# Tuning an antibody Fv against an ACT domain-containing protein

The target is an ACT domain-containing protein from Alphaproteobacteria, and the sequence used here may be just one domain of it. The site spans β-strands, an adjacent helix and nearby loops, offering a mixture of charged side chains, hydrophobic patches and exposed backbone.

Target: MTWPANDSGATRNWLFLVEMEDGADALLRALGPFPAQGARVARMAMEVSGDIARLEVEANGLDEERAAYLRTRLQQLASVRSVAAGWR

Starting Fv: VH: QVQLVQSGAEVKKPGASVKVSCKASGYTFTSHDLNWMRQAPGQGLEWMGWIKPNSGLKTYADKFQGRVTFTLDTSISTAYMELSRLRSDDTAVYYCAREGFDGLIGLLAFDIWGQGTLVTVSS VL: DVVMTQSPLSLPVTLGQPASISCRSSQSVLEFSGNSYLHWYLQKPGQSPQLLIYLASNRASGVPDRFSGSGSGTDFTLKISRVEAEDVGVYYCMQYDIGRSTFGQGTKLEIK

Here is the predicted structure of the unmutated complex.
Amino acid sequence: MTWPANDSGATRNWLFLVEMEDGADALLRALGPFPAQGARVARMAMEVSGDIARLEVEANGLDEERAAYLRTRLQQLASVRSVAAGWR
Amino acid sequence: QVQLVQSGAEVKKPGASVKVSCKASGYTFTSHDLNWMRQAPGQGLEWMGWIKPNSGLKTYADKFQGRVTFTLDTSISTAYMELSRLRSDDTAVYYCAREGFDGLIGLLAFDIWGQGTLVTVSS
Amino acid sequence: DVVMTQSPLSLPVTLGQPASISCRSSQSVLEFSGNSYLHWYLQKPGQSPQLLIYLASNRASGVPDRFSGSGSGTDFTLKISRVEAEDVGVYYCMQYDIGRSTFGQGTKLEIK
């Protein structure tokens, strides 16, 4: 068995860039969707400038479909300014 | 067809307020954030801020803080920009524009622009 | 505050010849997952701006392949391999970082 040549369901190490309101409540709301989608957070870092926080999250355990859904759910949070998702 | 259609040109006196509308069609209004820009005659583009239609979360550029207000009416897929205490140097074309995506990457770039609204402030 | 500086501000070009526009940021632009958040817009005479290049090097939908973008960090370049009459207008670079967007001053491209 080879690693699937047509593996549309393969998981990868995903990166998320989440910009949101600065505050503990906004941070907790942004983190919640990750475990709900089965994501294992491997690393996160946060930077604040003015009233906006930028949260970078590295997560695994997600295939592309779940990563896309997670990005969409994060984007819809009231306190979230923007979300980008990618991988290395 | 994705488009943003803005309200018509306005002539105002110094000290007045103006409210420009930006009506979206052809896409789900709450799925793309909106930015406002202006362009004074013969000058470059100037960013004024953004608003997130699904929540009302917003940021104003520092220069406009205290004079500009962004609002929404999601029932008619429309955003508004109101600028108060107008001065002659607020004479400009005002644009709304939506942010785009490339797959899972929010571009924070403006892929669709309104046609612009000329606001003239004169005595 | 980030300052975006374009050069040249005026660019007369002979039809069919290449053109190059520089955009320099006062500090590094946001980079995420190999993408620099630096974009280019074209405003043709009498029109609204239109997205030309996004994330430094990607052509927006419908943009001819004679347009290309490159750069990283603080220095970015837009190139037109062969200028056509429809390329006339003002070119703007724009960066995004942490909730704020900043335009360059614009470069007016004209056919001489």

All structures and binding outcomes here are in silico predictions, resting on a model's assessment of the interface rather than on measurement. Numbering is sequential along each chain. Binder residues are marked VH or VL, and the rest belong to the target. Each mutant is made from, and compared with, the best design so far, called the reference.

## 1. VH I105V/G106E and VL L30I

Together, VH I105V/G106E and VL L30I are predicted to be damaging. In the reference, VH Ile105 and Gly106 of CDR-H3 only graze the strand around target Ala84, while VL Leu30 of CDR-L1 rests on Leu17. The mutant cannot be placed reliably on the target, and no single swap can be blamed.

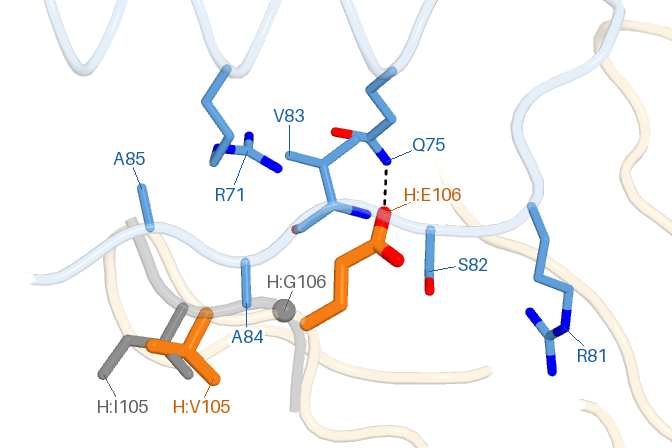
VH I105V/G106E near target Val83, Ala84 and Ala85, with old side chains gray, new ones orange and target residues blue. Here and below, any dashes link polar atoms that lie close in one sampled model; only those that persist from model to model count as bonds in the text.

## 2. VH D102E

The VH D102E mutant is predicted to bind far worse. This CDR-H3 swap keeps the charge and adds just a methylene, yet it leaves the binding geometry uncertain. Since the aspartate has no steady contact with the target, the contacts do not explain the loss.

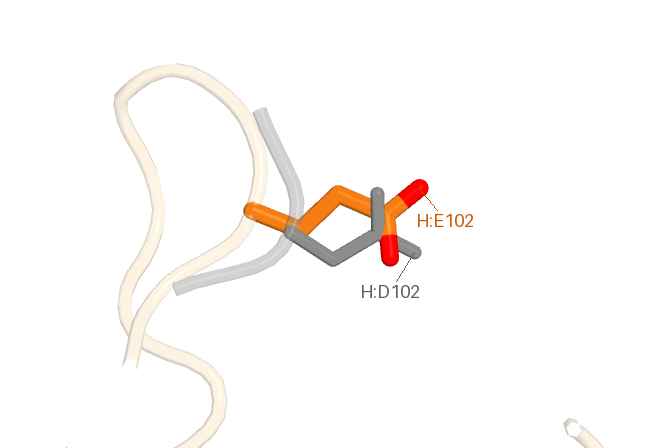
VH D102E laid onto the reference pose, with no target residue close enough to draw.

## 3. VH K52F

VH K52F, in CDR-H2, is predicted to be severely damaging. The lysine hydrogen-bonds to the backbone of target Gln75 and Val80 and lies against Val80. No dependable complex emerges for the mutant, plausibly because a rigid phenyl ring cannot replace a flexible donor to backbone carbonyls.

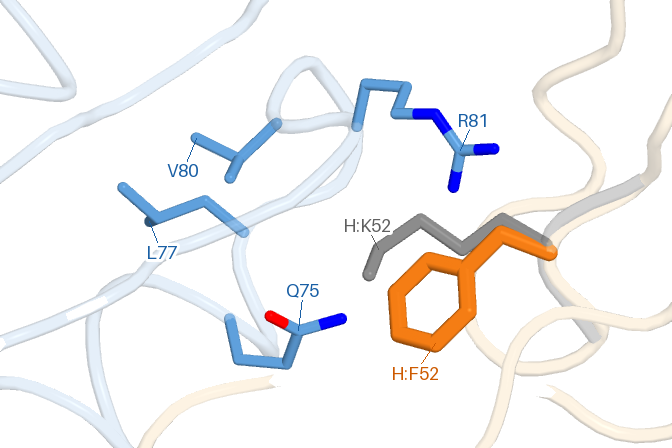
VH K52F laid onto the reference pose, near target Gln75 and Val80.

## 4. VH G106D

With VH G106D, the Fv is predicted to bind far better. Where glycine hardly reaches the target, aspartate forms a salt bridge with Arg71, hydrogen-bonds to Gln75 and sits against Ser82 and Val83. Both its side chain and its backbone hydrogen-bond to the Val83 backbone.

Nearby, VH Ile105 settles on Ala84 and VH Leu108 on Ser82, although VH Leu57 leaves Arg81 and VH Phe101 leaves Arg71. The short acidic side chain probably anchors CDR-H3 to helix and strand at once. This mutant becomes the reference.

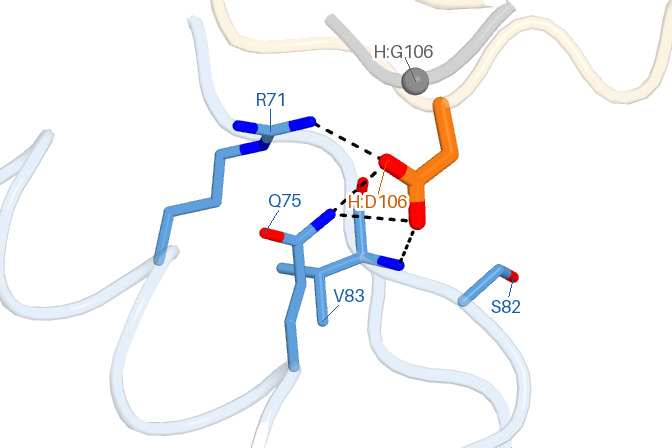
VH G106D with target Arg71, Gln75, Ser82 and Val83.

## 5. VL I98S

VL I98S, in CDR-L3, is predicted to be tolerated, with little change. Isoleucine lies against target Glu47, Val48, Ser49 and Ile52, and its backbone hydrogen-bonds to Glu19. Serine instead hydrogen-bonds to Arg54, while some VH contacts with Arg71 and Arg81 lapse. The new bond may offset these losses, and the reference stands.

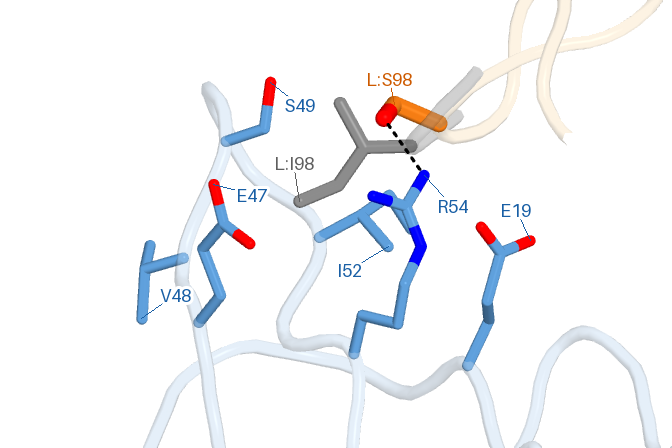
VL I98S with target Glu19, Ser49, Ile52 and Arg54.

## 6. VH D106I

The swap VH D106I is predicted to be highly damaging, and the mutant has no trustworthy placement. Isoleucine can neither pair with target Arg71 nor accept side-chain hydrogen bonds from Gln75 and Val83, which likely accounts for the drop.

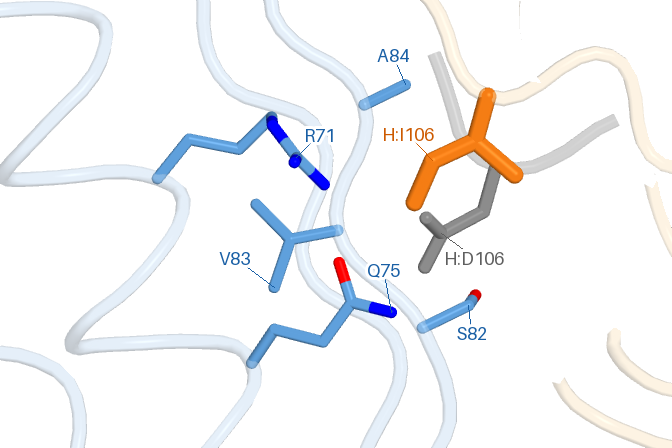
VH D106I with target Arg71, Gln75 and Val83.

## 7. VL S33L

VL S33L, in CDR-L1, is predicted to be advantageous. Serine's hydrogen bond to the backbone of target Trp87 gives way to leucine packing against Leu15, Gly86 and Arg88. Covering nonpolar surface seems to be worth more here than a bond that water could also supply. The swap is carried forward.

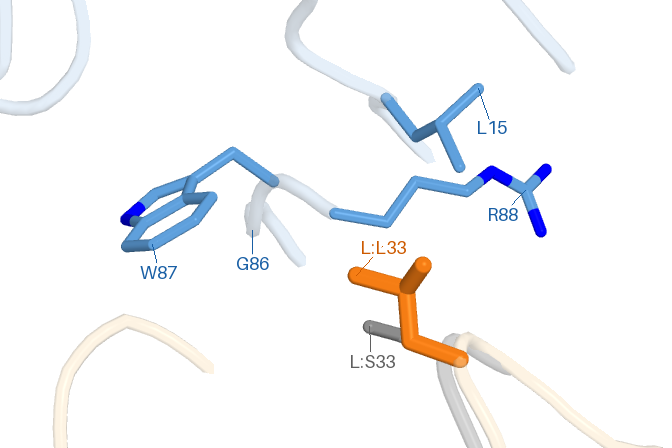
VL S33L with target Leu15, Gly86, Trp87 and Arg88.

## 8. VH L104Q

The VH L104Q mutant is predicted to bind worse. This CDR-H3 leucine nestles among target Trp14, Ala68, Arg71 and Ala85, and its backbone hydrogen-bonds to Arg71 and Ala85. Glutamine instead touches Trp3 and bonds to its backbone, while VH Asp106 loses its Arg71 salt bridge and Val83 packing. A polar amide apparently suits this largely hydrophobic patch poorly, unsettling the neighboring residues too.

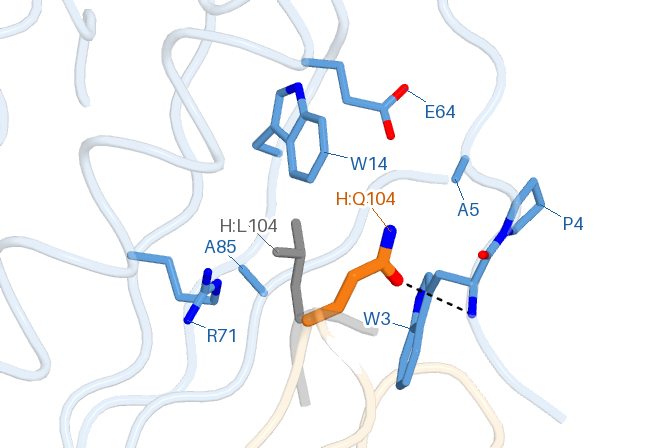
VH L104Q with target Trp3, Trp14, Arg71 and Ala85.

## 9. VL Y96S

In CDR-L3, VL Y96S is predicted to be strongly damaging. Tyrosine both leans on target Glu19 and hydrogen-bonds to it. Serine also has a hydroxyl but makes no lasting contact, presumably because it is too short. VH Leu108 also parts from Ser82, and VL Ile98 from Ser49.

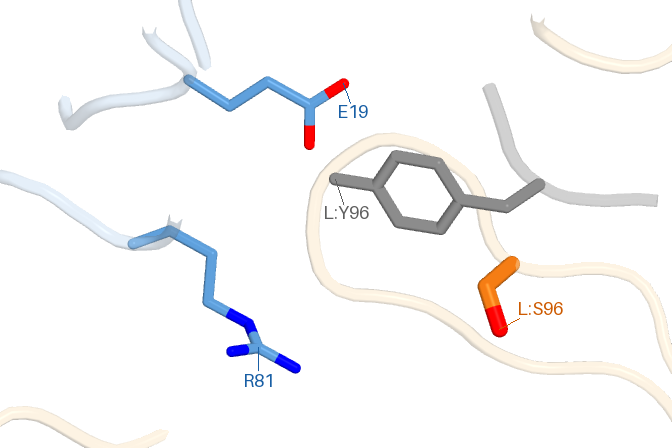
VL Y96S with target Glu19 and Arg81.

## 10. VH D106I

Repeated on the reference carrying VL Leu33, VH D106I is again predicted to bind far worse. This time the contacts can be read: isoleucine still touches target Ser82 and Val83, but the salt bridge and hydrogen bonds are gone. VH Ile105 and VH Leu108 lose their packing, and VH Leu104 its bond to Arg71. Filling the space appears to be no substitute for aspartate's polar interactions.

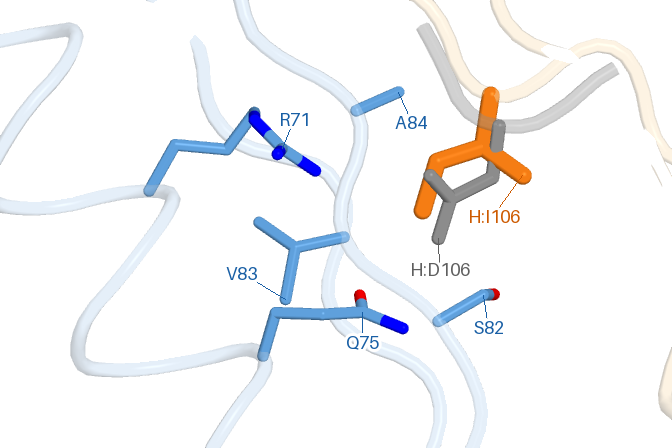
VH D106I with target Arg71, Ser82, Val83 and Ala84.

## 11. VH L57R

VH L57R is predicted to be roughly neutral. The CDR-H2 leucine rests on target Glu21 and Ser79, whereas arginine forms a salt bridge with Glu21, touches Ala78 and bonds to its backbone. Meanwhile VH Lys52 loses its Val80 packing and VH Leu104 its bond to Arg71. These losses and the cost of desolvating charges may cancel the gain, and leucine stays.

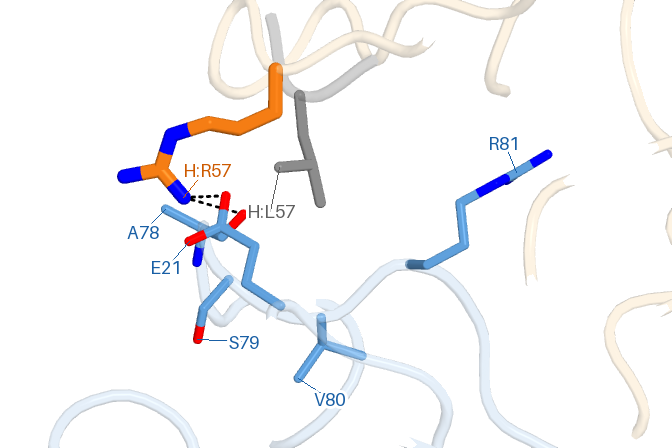
VH L57R with target Glu21, Ala78 and Ser79.

## 12. VH D33N/G103P and VL I98S

The combination of VH D33N/G103P and VL I98S is predicted to be advantageous. In CDR-H1, VH Asn33 trades a salt bridge with target Arg81 for a hydrogen bond to that residue's backbone. In CDR-H3, the backbone of VH Pro103 bonds to Arg71, which glycine only brushed, and proline may also stiffen the loop. VL Ser98 again exchanges packing for a bond to Arg54.

CDR-H2 adjusts as well. VH Lys52 gives up Arg81 and its Val80 packing to engage Ala78 and the Gln75 backbone, and VH Asn54 bonds to the Gln76 backbone. VL I98S alone was neutral on an earlier reference, which suggests a role for the VH swaps, but neither is isolated. All three enter the reference.

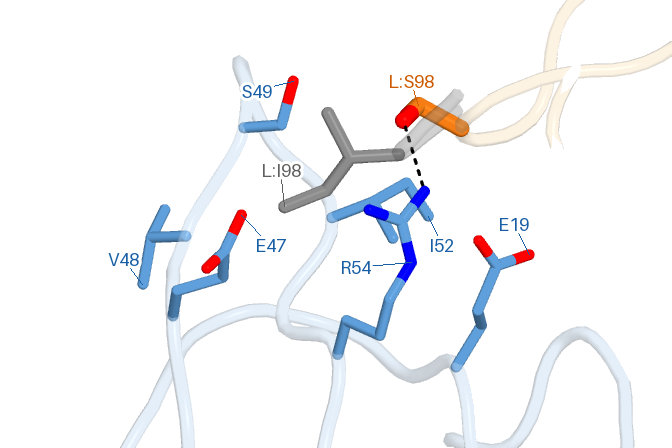
VL I98S, one swap of this mutant, with target Glu19, Ile52 and Arg54.

## 13. VH L57F

The VH L57F mutant is predicted to bind about as well as the reference. Phenylalanine keeps leucine's contacts with target Glu21 and Ser79 and extends to Met20, Val80 and Arg81, while VL Leu30 meets Arg54. Broader contact brings no clear benefit at this seemingly permissive position, and the swap is not kept.

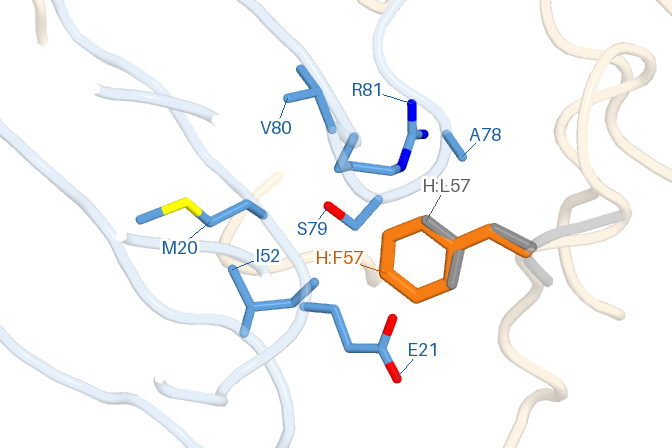
VH L57F with target Met20, Glu21, Ser79 and Arg81.

## 14. VH F101K

VH F101K is predicted to be tolerated, without clear gain. The CDR-H3 phenylalanine lies against target Arg71 in this reference. Lysine puts a like charge near that arginine, and VH Asp102 loses its backbone bond to it. The contacts do not explain why this costs so little. Phenylalanine is retained.

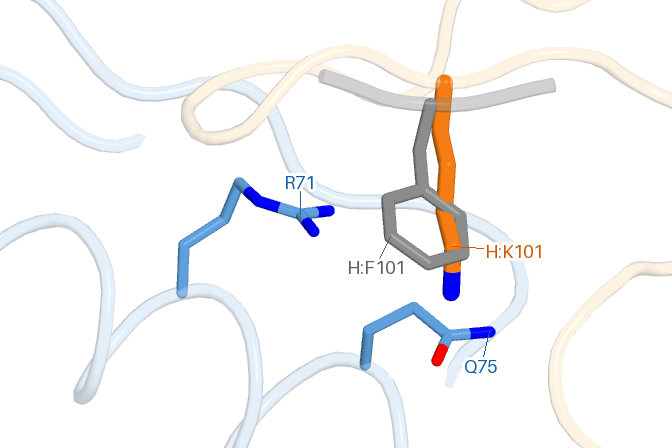
VH F101K with target Arg71 and Gln75.

## 15. VH W50Y

Predicted binding is essentially unchanged by VH W50Y in CDR-H2. Tyrosine lies against target Arg81 as tryptophan does, and VL Leu30 gains contact with Arg54. Either aromatic ring seems an adequate partner for Arg81, and the reference keeps tryptophan.

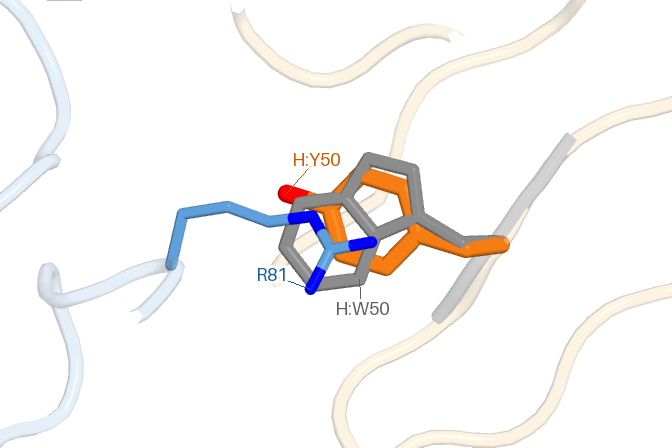
VH W50Y with target Arg81.

## 16. VH W50F/S55I/F101I

The VH W50F/S55I/F101I mutant is predicted to bind worse. VH Phe50 still meets target Arg81, but VH Ile55 in CDR-H2 only skims Ala78, where serine both packed and bonded to the backbone. VH Ile101 scarcely reaches Arg71. VH Leu57 also leaves Ser79, and VH Asp102 loses its Arg71 bond. Looser contact around Ala78 and Arg71 is a plausible cause, though the swaps cannot be separated.

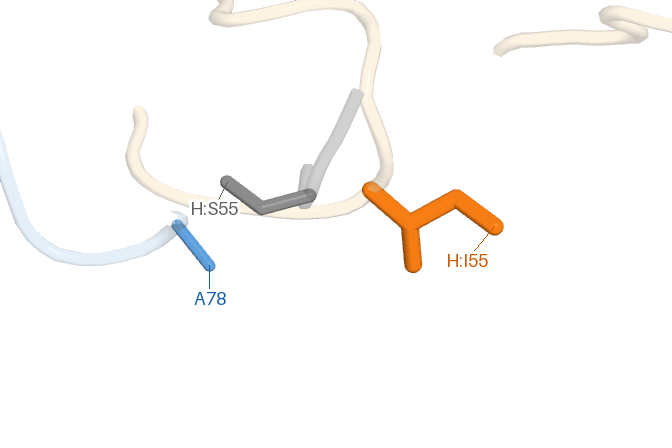
VH S55I, one swap of this mutant, with target Ala78.

## The best design and what the target wants

Mutant 12 is the best overall, carrying VH D33N/G103P/G106D and VL S33L/I98S. Its interface is modelled with confidence, and it is predicted to bind far better than the start.

Final Fv: VH: QVQLVQSGAEVKKPGASVKVSCKASGYTFTSHNLNWMRQAPGQGLEWMGWIKPNSGLKTYADKFQGRVTFTLDTSISTAYMELSRLRSDDTAVYYCAREGFDPLIDLLAFDIWGQGTLVTVSS VL: DVVMTQSPLSLPVTLGQPASISCRSSQSVLEFLGNSYLHWYLQKPGQSPQLLIYLASNRASGVPDRFSGSGSGTDFTLKISRVEAEDVGVYYCMQYDSGRSTFGQGTKLEIK

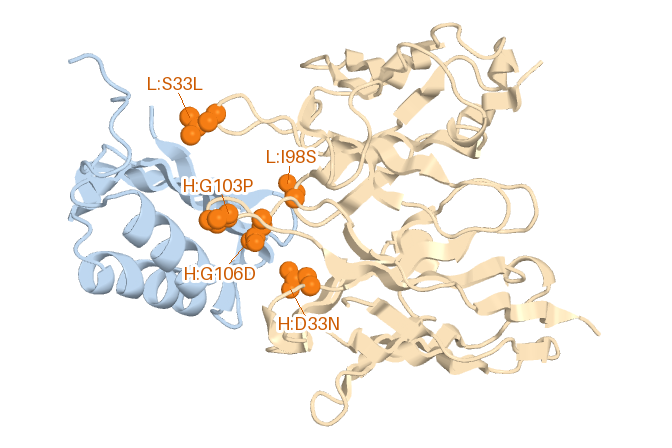
The final complex, with the target pale blue, the binder pale orange and side chains that differ from the start as orange spheres.

The predictions favor a CDR-H3 that pairs its backbone with target Val83 and Ala85, with aspartate at VH 106 to engage Arg71 and hydrophobic leucine at VH 104 beside Trp14. Around this core, they favor lysine at VH 52 as a donor to exposed backbone, tyrosine at VL 96 to reach Glu19, and leucine at VL 33 to cover Leu15. VH Asn33, VH Pro103 and VL Ser98 are supported as a set.

There is more latitude elsewhere: VH 57 accepts leucine, arginine or phenylalanine, VH 50 tryptophan or tyrosine, and VH 101 phenylalanine or lysine. The predictions argue against hydrophobic replacements at VH 52 or 106, a polar one at VH 104, a short side chain at VL 96, and lengthening VH Asp102 to glutamate.